# Editing an antibody against the IS66 accessory protein TnpB

The target is the IS66 family insertion sequence element accessory protein TnpB: MILSSAIRAYVYAEAVDMRKSIDALGQIVAMSMGLNPLSGHVFVFIARRRDKAKLLVWDRHGFWVLYKRLERGRFADPARLAGNGIAMSELVAWLDGIDLSRVKRLPAVTASMVA

Starting antibody Fv, with each chain numbered sequentially: VH: EVQLVESGGGLVQPGRSLTLSCGASGFTFSDHFMHWVRQAPGKGLEWVSGITDLGLFTGYADSVKGRFIISRDNAKNSLYLHMRSLTAEDTALYYCAKAPDFPGPPYTAFDYWGQGTLVTVSS VL: QSVLTQPPSVSAAPGQKVAISCSGSTSNIGVNFVSWYQQFPGTAPKLLLYDNNKRPSGIPDRFSGSKSGTSATLGITGLQTGDEAVYFCSTLDSKLKARLFGGGTKLTVL

Predicted structure:
């Protein structure tokens, strides 16, 4: 089974007020993260208390915001996930409360012969 | 080959306005973030402004925020910088710079630069 | 003084090596890729390295880069007189929402 691994999740390093608009979140992506908000990648914004998260996604026609509030507990500290992007499977695990800093991953293999 | 050609610089009085242009060729202009970077005589480089590939988002250095407006016309392969309320501290050579099409984030580097257009703000 | 701090100048003899440092913070170098630019007098800057340590086509492998914590380093080996230039580091600052350049380092080859 081949999953679409071209889509990645990028976590913003600083806490964000959950009242920010789609345009304000897009501005953070473009100007504070240096990424294209229209890329189709997922951009993750986390409240100061780590009880809320917004995911900004462009789909050909517009922006979606997926907003999750935990009624108990907190998301694991995302600080180690900022900068380089993570796989969508890692994002799903983190949204389920898994601390990715404690997860051992299979080594990546780079194949130059694909081209 | 990638070419970026700035124009519109000149001598202006403080408080006046000026519009810089950058004509682009040799690449698909609408696929790239574009930037203005300036260099005061004998000084270092200062990022001024950036604009996303479709123009939906813009950013500005604090020193120019509220005074400068970046825009682009993808049909004309042109980038613009409208500068208002100019002061002597805006005197610089203004470069048009292109973000790369490398696999990494396109906003993180400036792979091609124009020759610059000089703006002198003086009485 | 620049947010990204570089030594104002460095010098070395032809054939030797030199390292040029760029010191920043957790909101810039710590979380973002670093690029390096070479500028000869009277010319536009030229991209020398991107993504911390990658060379564009046409840049010889005697130019190298590294990043550790909140600092980045440009290394040049086998120095040539044609390497005399000003070298700038650059990165995005996520807190300031701005692209930063270091103050520049003038390399003299004696």
């Amino acid at each position: 089974m081949i999953l679409s691994s071209a889509i990645r999740a990028y976590v913003y390093a600083e806490a964000v007020d959950m009242r920010k608009s789609i345009d304000a979140l897009g501005q953070i992506v473009a100007m504070s993260m240096g990424l294209n908000p229209l890329s189709g990648h997922v951009f993750v914004f986390i409240a100061r208390r780590r009880d809320k998260a917004k995911l900004l996604v462009w789909d050909r026609h517009g922006f979606w915001v997926l907003y999750k509030r935990l009624e108990r507990g907190r998301f694991a500290d995302p600080a180690r996930l900022a900068g380089n992007g993570i796989a969508m499977s890692e994002l799903v695990a983190w949204l389920d409360g898994i601390d990715l800093s404690r997860v051992k991953r299979l080594p990546a293999v780079t194949a130059s012969m694909v081209a | 080959e990638v070419q970026l050609v700035e124009s519109g610089g000149g001598l202006v009085q403080p408080g006046r306005s000026l519009t810089l242009s950058c004509g682009a060729s040799g690449f698909t202009f609408s696929d790239h973030f574009m930037h203005w970077v300036r260099q005061a005589p004998g000084k270092g480089l200062e990022w001024v402004s950036g604009i996303t590939d479709l123009g939906l988002f813009t950013g500005y250095a604090d020193s120019v925020k509220g005074r400068f407006i970046i825009s682009r016309d993808n049909a004309k392969n042109s980038l613009y910088l409208h500068m208002r309320s100019l002061t002597a501290e805006d005197t610089a050579l203004y470069y048009c710079a292109k973000a790369p099409d490398f696999p990494g984030p396109p906003y993180t580097a400036f792979d091609y630069w124009g020759q610059g257009t000089l703006v002198t703000v003086s009485s | 003084q620049s947010v990204l701090t570089q030594p104002p100048s460095v010098s070395a003899a032809p054939g030797q090596k030199v390292a040029i440092s760029c010191s920043g913070s957790t909101s810039n170098i710590g979380v973002n890729f670093v690029s390096w630019y070479q500028q000869f007098p009277g010319t536009a800057p030229k991209l020398l390295l991107y993504d911390n340590n990658k060379r564009p086509s046409g840049i010889p492998d005697r130019f190298s880069g590294s990043k550790s914590g909140t600092s980045a380093t440009l290394g040049i080996t086998g120095l040539q007189t044609g390497d005399e230039a000003v070298y700038f580091c650059s990165t995005l600052d996520s807190k300031l929402k701005a692209r930063l350049f270091g103050g520049g380092t003038k390399l003299t080859v004696l």

All structures and binding changes here are computed predictions, not measurements.

## Mutant 1

With heavy F57T and light A98W, the binder's predicted hold on the target loosens drastically. In the parent sequence (the best design so far), heavy Phe57 lies against target Gly26, Gln27, Ala30, Pro37 and Phe63, while light Ala98 grazes target Met31. The mutant cannot be placed reliably. Threonine may be too small for the ring's patch, or tryptophan too bulky for alanine's space.

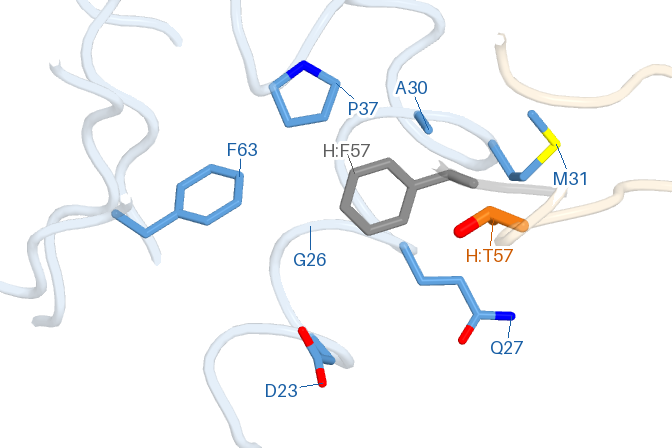
Heavy F57T near target Gln27, Pro37 and Phe63, with the old side chain gray, the new one orange and target residues blue. The close-ups each come from a single predicted structure, whose polar contacts are dashed; the text goes by what most predictions agree on, which may be fewer bonds.

## Mutant 2

Heavy L54F and F57M likely make a much poorer binder than the parent sequence. Heavy Leu54 originally rests against target Leu38, and the new complex is too uncertain to interpret. Methionine keeps position 57 hydrophobic but lacks a flat, rigid face, which may matter here.

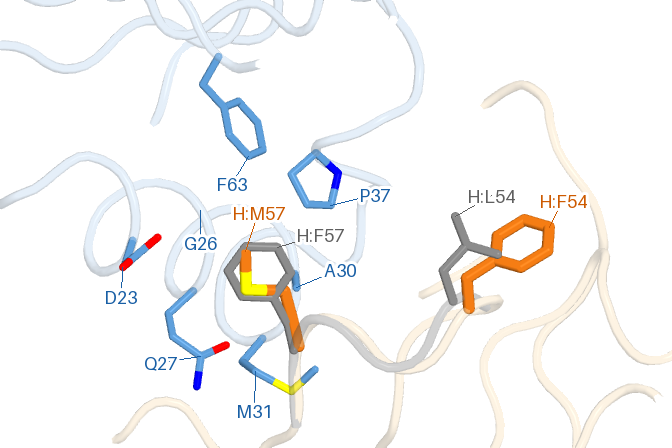
Heavy F57M and L54F, with target Gln27, Pro37 and Phe63.

## Mutant 3

Heavy Y107A and light I29S leave an equally good binder, by prediction. Heavy 107 only brushes target Gly34 before and after, and light 29 makes no lasting contact, so both large side chains seem dispensable. Light Ser94 loses its side-chain hydrogen bond to the target Ser32 backbone, and light Lys95 leaves target Glu14, at no evident net cost. The parent sequence stays.

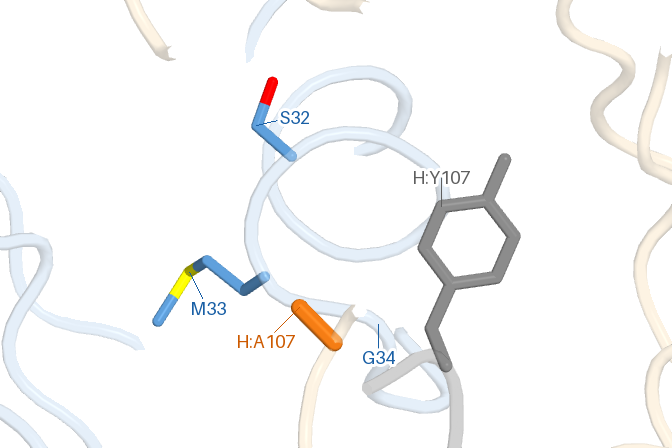
Heavy Y107A beside target Ser32, Met33 and Gly34, with the old binder laid onto the new pose.

## Mutant 4

The heavy F33W, G59S variant's computed affinity is far below that of the parent sequence. Heavy Phe33 normally meets target Leu35 and Asn36, and heavy Gly59 skims target Met31. No trustworthy complex emerges. Both edits add bulk, so crowding is a plausible cause.

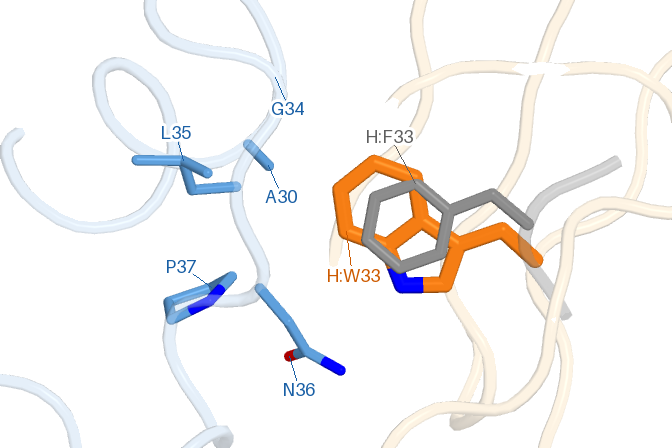
Heavy F33W with target Ala30, Leu35 and Asn36.

## Mutant 5

With heavy P106R and light S94I, the modelled hold tightens. Light Ile94 keeps the backbone hydrogen bond to target Tyr12 and gives up the bonds to target Ser32, instead lying against target Tyr12 and Glu14. Heavy 106 has no stable contact as either residue, and heavy Pro105 loses target Leu35. The added nonpolar contact might help, but neither edit is tested alone. Both enter the parent sequence.

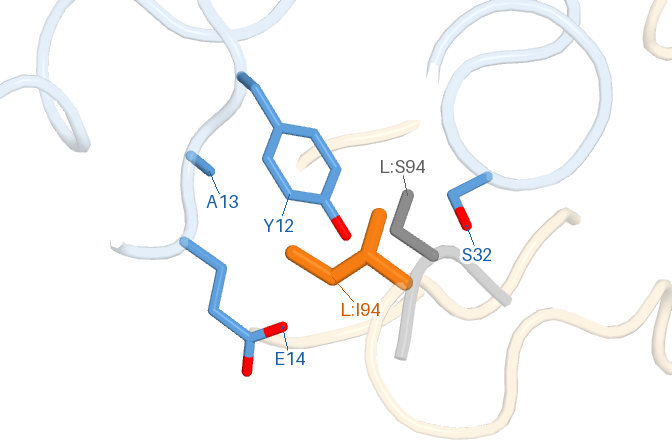
Light S94I among target Tyr12, Glu14 and Ser32.

## Mutant 6

Heavy F33P, I51L, T52I and L56A likely give a far poorer binder. They remove the heavy Phe33 ring from target Leu35 and Asn36 and shorten heavy Leu56, which touches target Leu38. Heavy 51 and 52 lie at the fringe of target Met31. With no dependable structure for the mutant, lost hydrophobic contact is only a reasonable guess.

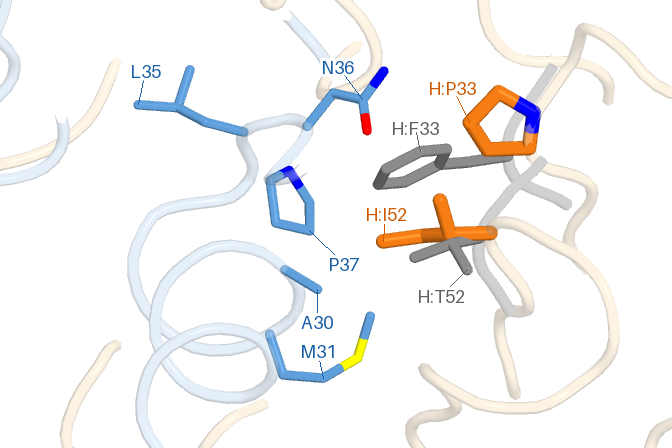
Heavy T52I and F33P near target Met31, Leu35 and Asn36.

## Mutant 7

Heavy F57I with light F33P, I94Y and K95H leaves a much weaker predicted binder. All four positions touch the target in the parent sequence: heavy Phe57 at its broad patch, light Phe33 at Asn84, light Ile94 at Tyr12 and Glu14, and light Lys95 at Glu14. The new binding mode is unresolved, and losing the heavy Phe57 ring is one suspect among several.

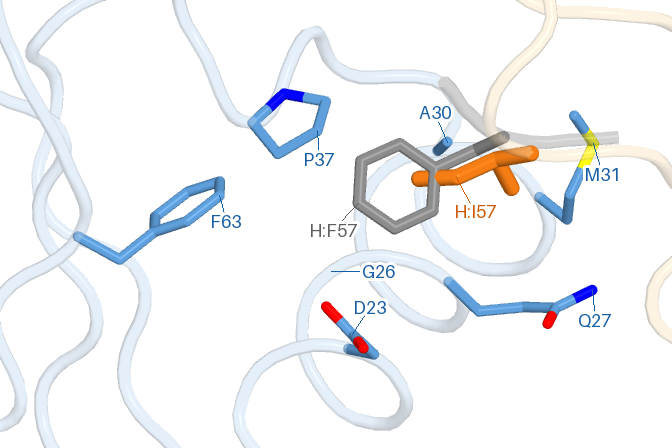
Heavy F57I facing target Gly26, Gln27, Pro37 and Phe63.

## Mutant 8

Combining heavy Y107R and F110L with light I94S and K97E raises the expected affinity. Heavy Arg107 forms a backbone-to-backbone hydrogen bond with target Gly34, which tyrosine only brushed. Light Ser94 keeps isoleucine's contacts, suggesting that they do not need a large hydrophobic side chain. Light Glu97 lightly touches target Tyr12, Ile28 and Ser32, and heavy 110 stays off the interface.

Target Ala30 passes from heavy Phe57 to heavy Phe33, and heavy Thr58 loses its backbone bond to target Gln27. The new Gly34 bond may contribute to the gain, though no edit is isolated. All four are carried forward.

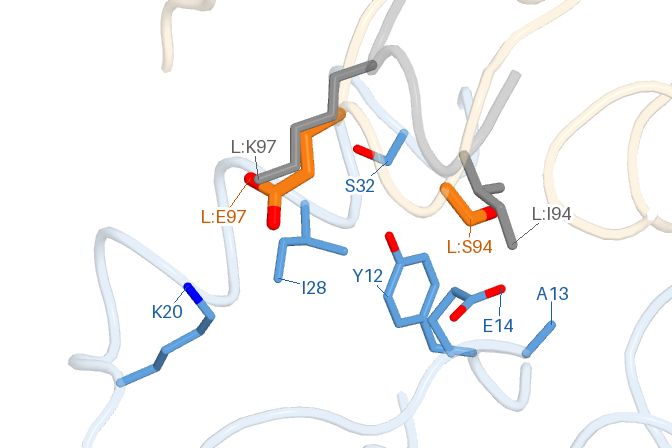
Light I94S and K97E with target Tyr12, Glu14, Ile28 and Ser32.

## Mutant 9

With heavy F33H, G50S, P105I and T108L, the predicted hold loosens sharply. Phenylalanine at heavy 33 covers target Ala30, Leu35 and Asn36, whereas the smaller, more polar histidine only skims the latter two. Heavy Ile105 loses proline's contact with target Leu35, and heavy 108 remains peripheral. Heavy Ser50 gains contact with target Met31, but that apparently cannot offset the poorer cover of Leu35.

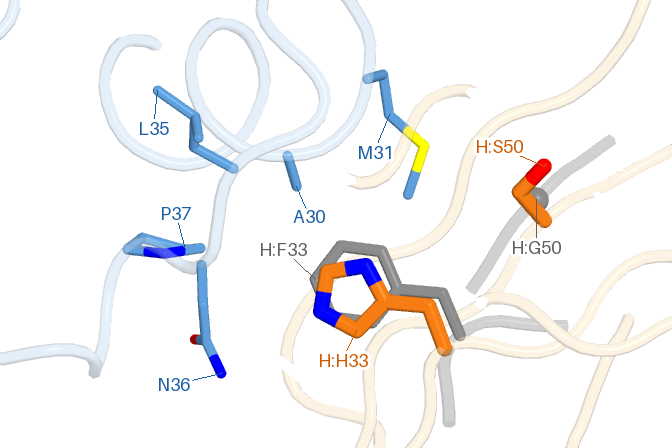
Heavy F33H and G50S near target Ala30, Met31, Leu35 and Asn36.

## Mutant 10

Heavy L54K, A99V and T108I likely make a better binder than the parent sequence. Heavy 54 just reaches target Leu38 as either residue, heavy 99 makes no lasting contact, and heavy Ile108 grazes target Gly34. Heavy Phe33 even loses target Leu35, and heavy Asp53 its hydrogen bond to target Asn36. The contacts do not explain the gain. All three edits join the parent sequence.

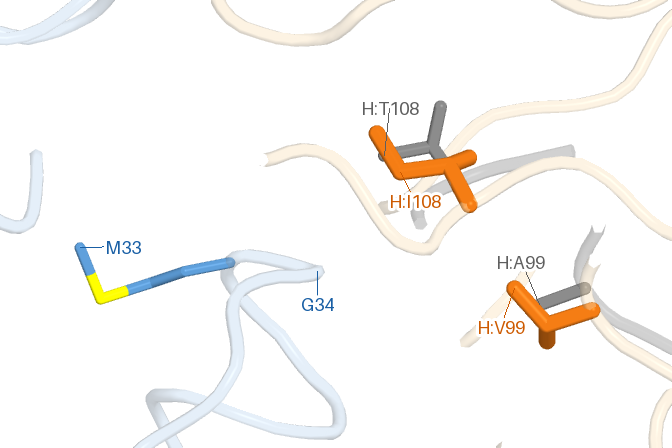
Heavy T108I and A99V with target Met33 and Gly34.

## Mutant 11

Heavy D53Y and T58M leave predicted binding about as strong as before. Heavy Tyr53 settles against target Leu38, and the heavy Met58 backbone bonds to target Gln27, where the old residues touched the target only faintly. Heavy Pro105 and Ile108 also gain contacts, but heavy Arg106 loses the hydrogen bonds it makes in the parent sequence to the backbone of target Met33 and Gly83. Gains and losses may cancel, and neither edit is kept.

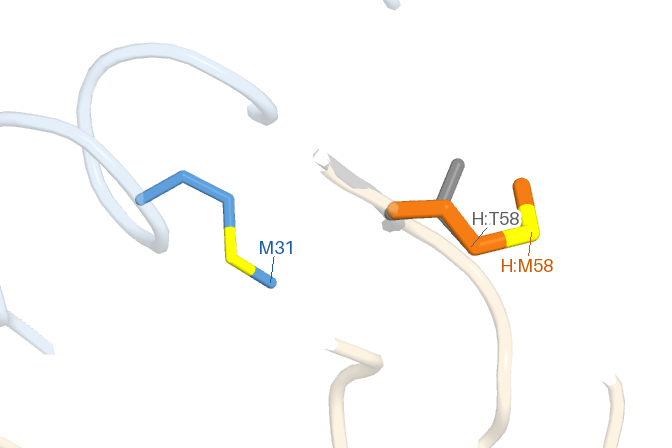
Heavy T58M beside target Met31.

## Mutant 12

The variant with heavy L56I, heavy R107I and light L92D has a much lower computed affinity. Heavy Ile107 keeps the backbone bond to target Gly34 and adds contact with target Leu35 and Asn36. However, heavy Ile56 largely withdraws from target Leu38, and light Asp92 retains target Ser32 but loses Met33. Putting a charge where leucine met a hydrophobic methionine is plausibly costly.

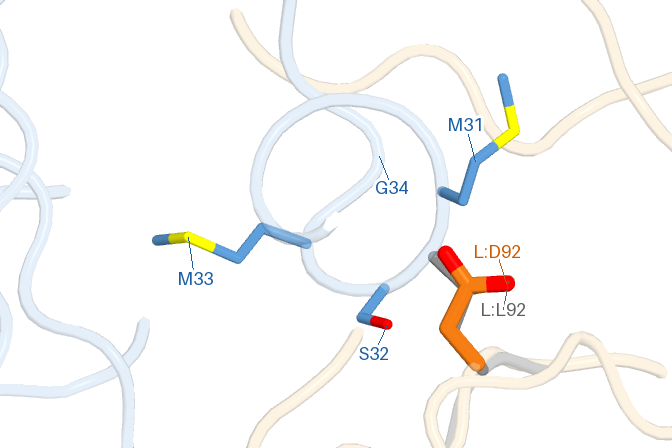
Light L92D next to target Ser32 and Met33.

## Mutant 13

With heavy K54L, R106P and R107Y, all reversions, the modelled hold loosens. Heavy 54 remains marginal, and heavy Tyr107 keeps the backbone bond to target Gly34, so that bond does not require arginine. Heavy Pro106 still touches target Leu35 but cannot donate hydrogen bonds to target Met33 and Gly83. Their loss may explain the decline, although mutant 11 tolerates it alongside new contacts.

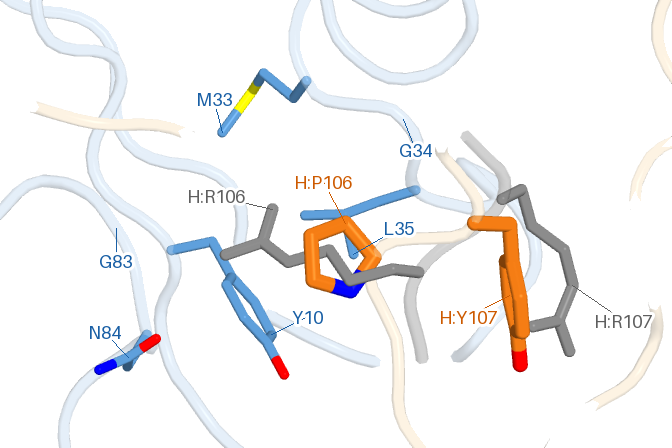
Heavy R106P and R107Y with target Met33, Gly34, Leu35 and Gly83.

## Mutant 14

Heavy F33N with light L92Y and S94N likely yields a far poorer binder. The edits replace heavy Phe33 at target Ala30 and Asn36, light Leu92 at target Ser32 and Met33, and light Ser94 at target Tyr12 and Glu14. The resulting pose is unreliable. The first two edits seem the likelier causes, since position 94 has already accepted quite different side chains.

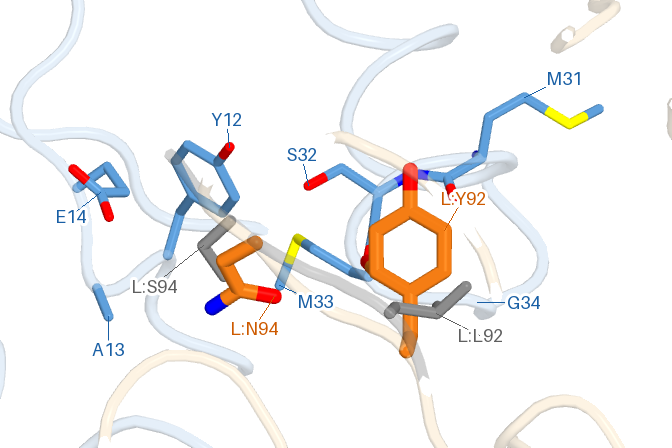
Light S94N and L92Y near target Tyr12, Glu14, Ser32 and Met33.

## Mutant 15

Heavy P105Y and I108N with light S94N leave a weaker binder in the prediction. Light Asn94 preserves serine's contacts. Heavy Tyr105 loses proline's contacts with target Tyr10 and Leu35, and heavy Asn108 loses its light touch on target Gly34. The bonds from heavy Arg106 to target Met33 and Gly83, and from heavy Arg107 to target Gly34, also disappear. Despite new contacts elsewhere, this suggests a less favorably seated heavy CDR3 loop.

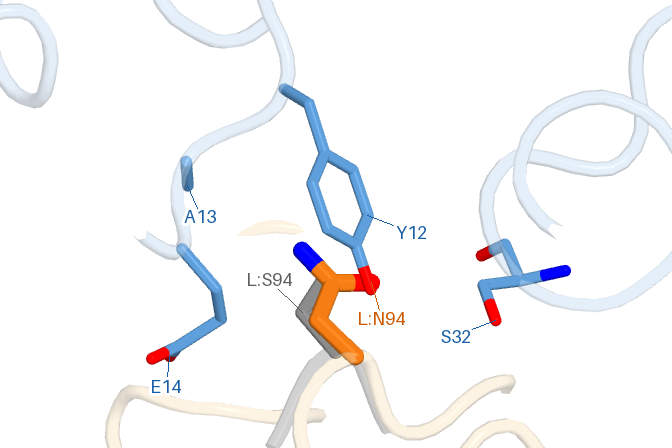
Light S94N beside target Tyr12 and Glu14.

## Mutant 16

Predicted affinity falls steeply with heavy F57L, R106V and R107N plus light E97D. The mutant gives up the heavy Phe57 ring and the hydrogen-bonding side chain of heavy Arg106, and no credible complex results. Either loss could matter more than the other edits, since heavy 107 binds through its backbone and light Glu97 is peripheral.

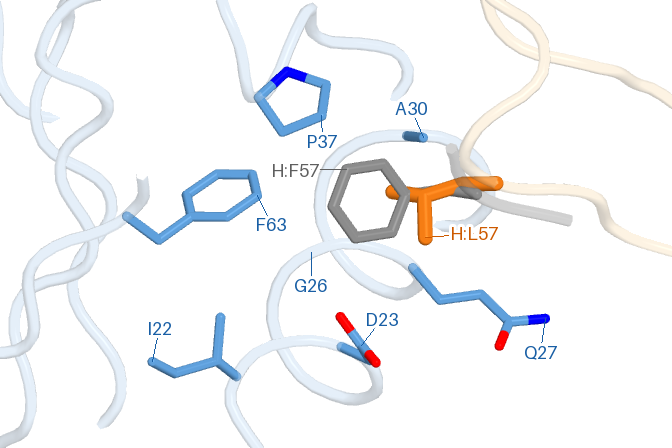
Heavy F57L with target Asp23, Gln27, Pro37 and Phe63.

## What the predictions favor

The best design is mutant 10: VH: EVQLVESGGGLVQPGRSLTLSCGASGFTFSDHFMHWVRQAPGKGLEWVSGITDKGLFTGYADSVKGRFIISRDNAKNSLYLHMRSLTAEDTALYYCAKVPDFPGPRRIALDYWGQGTLVTVSS VL: QSVLTQPPSVSAAPGQKVAISCSGSTSNIGVNFVSWYQQFPGTAPKLLLYDNNKRPSGIPDRFSGSKSGTSATLGITGLQTGDEAVYFCSTLDSKLEARLFGGGTKLTVL

It carries heavy L54K, A99V, P106R, Y107R, T108I and F110L, plus light K97E. Its interface is confidently modelled, and it is predicted to bind far better than the starting antibody.

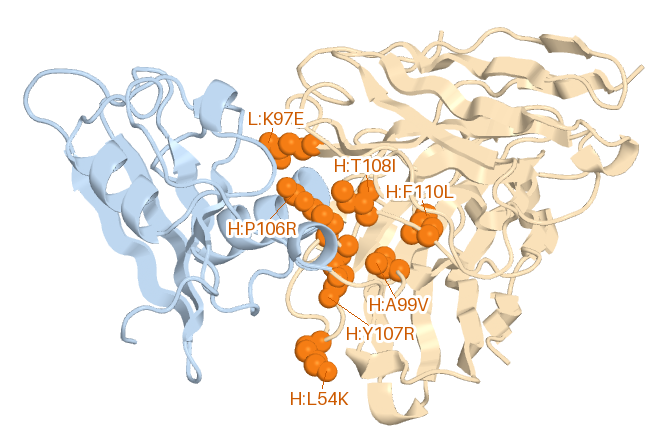
The whole final complex, with the target pale blue, the binder pale orange and side chains that differ from the start as orange spheres.

The predictions favor keeping a hydrophobic core: heavy Phe57 against target Asp23, Gly26, Gln27, Pro37 and Phe63; heavy Phe33 against target Ala30 and Asn36; heavy Leu56 against target Leu38; and light Leu92 against target Ser32 and Met33. Every mutant altering one of these fares much worse, though always with other edits present.

In heavy CDR3, they favor compact Pro105 against target Tyr10 and Leu35, and a long hydrogen-bond donor, Arg106, reaching the backbone of target Met33 and Gly83. Heavy 107 and light 94 bond through their backbones to target Gly34 and Tyr12, respectively, and keep those bonds with several different side chains.

The changes to avoid, on these predictions, are replacing either heavy-chain ring, even with another hydrophobic residue, reshaping heavy Leu56, putting charge or extra bulk at light 92, and enlarging heavy Pro105.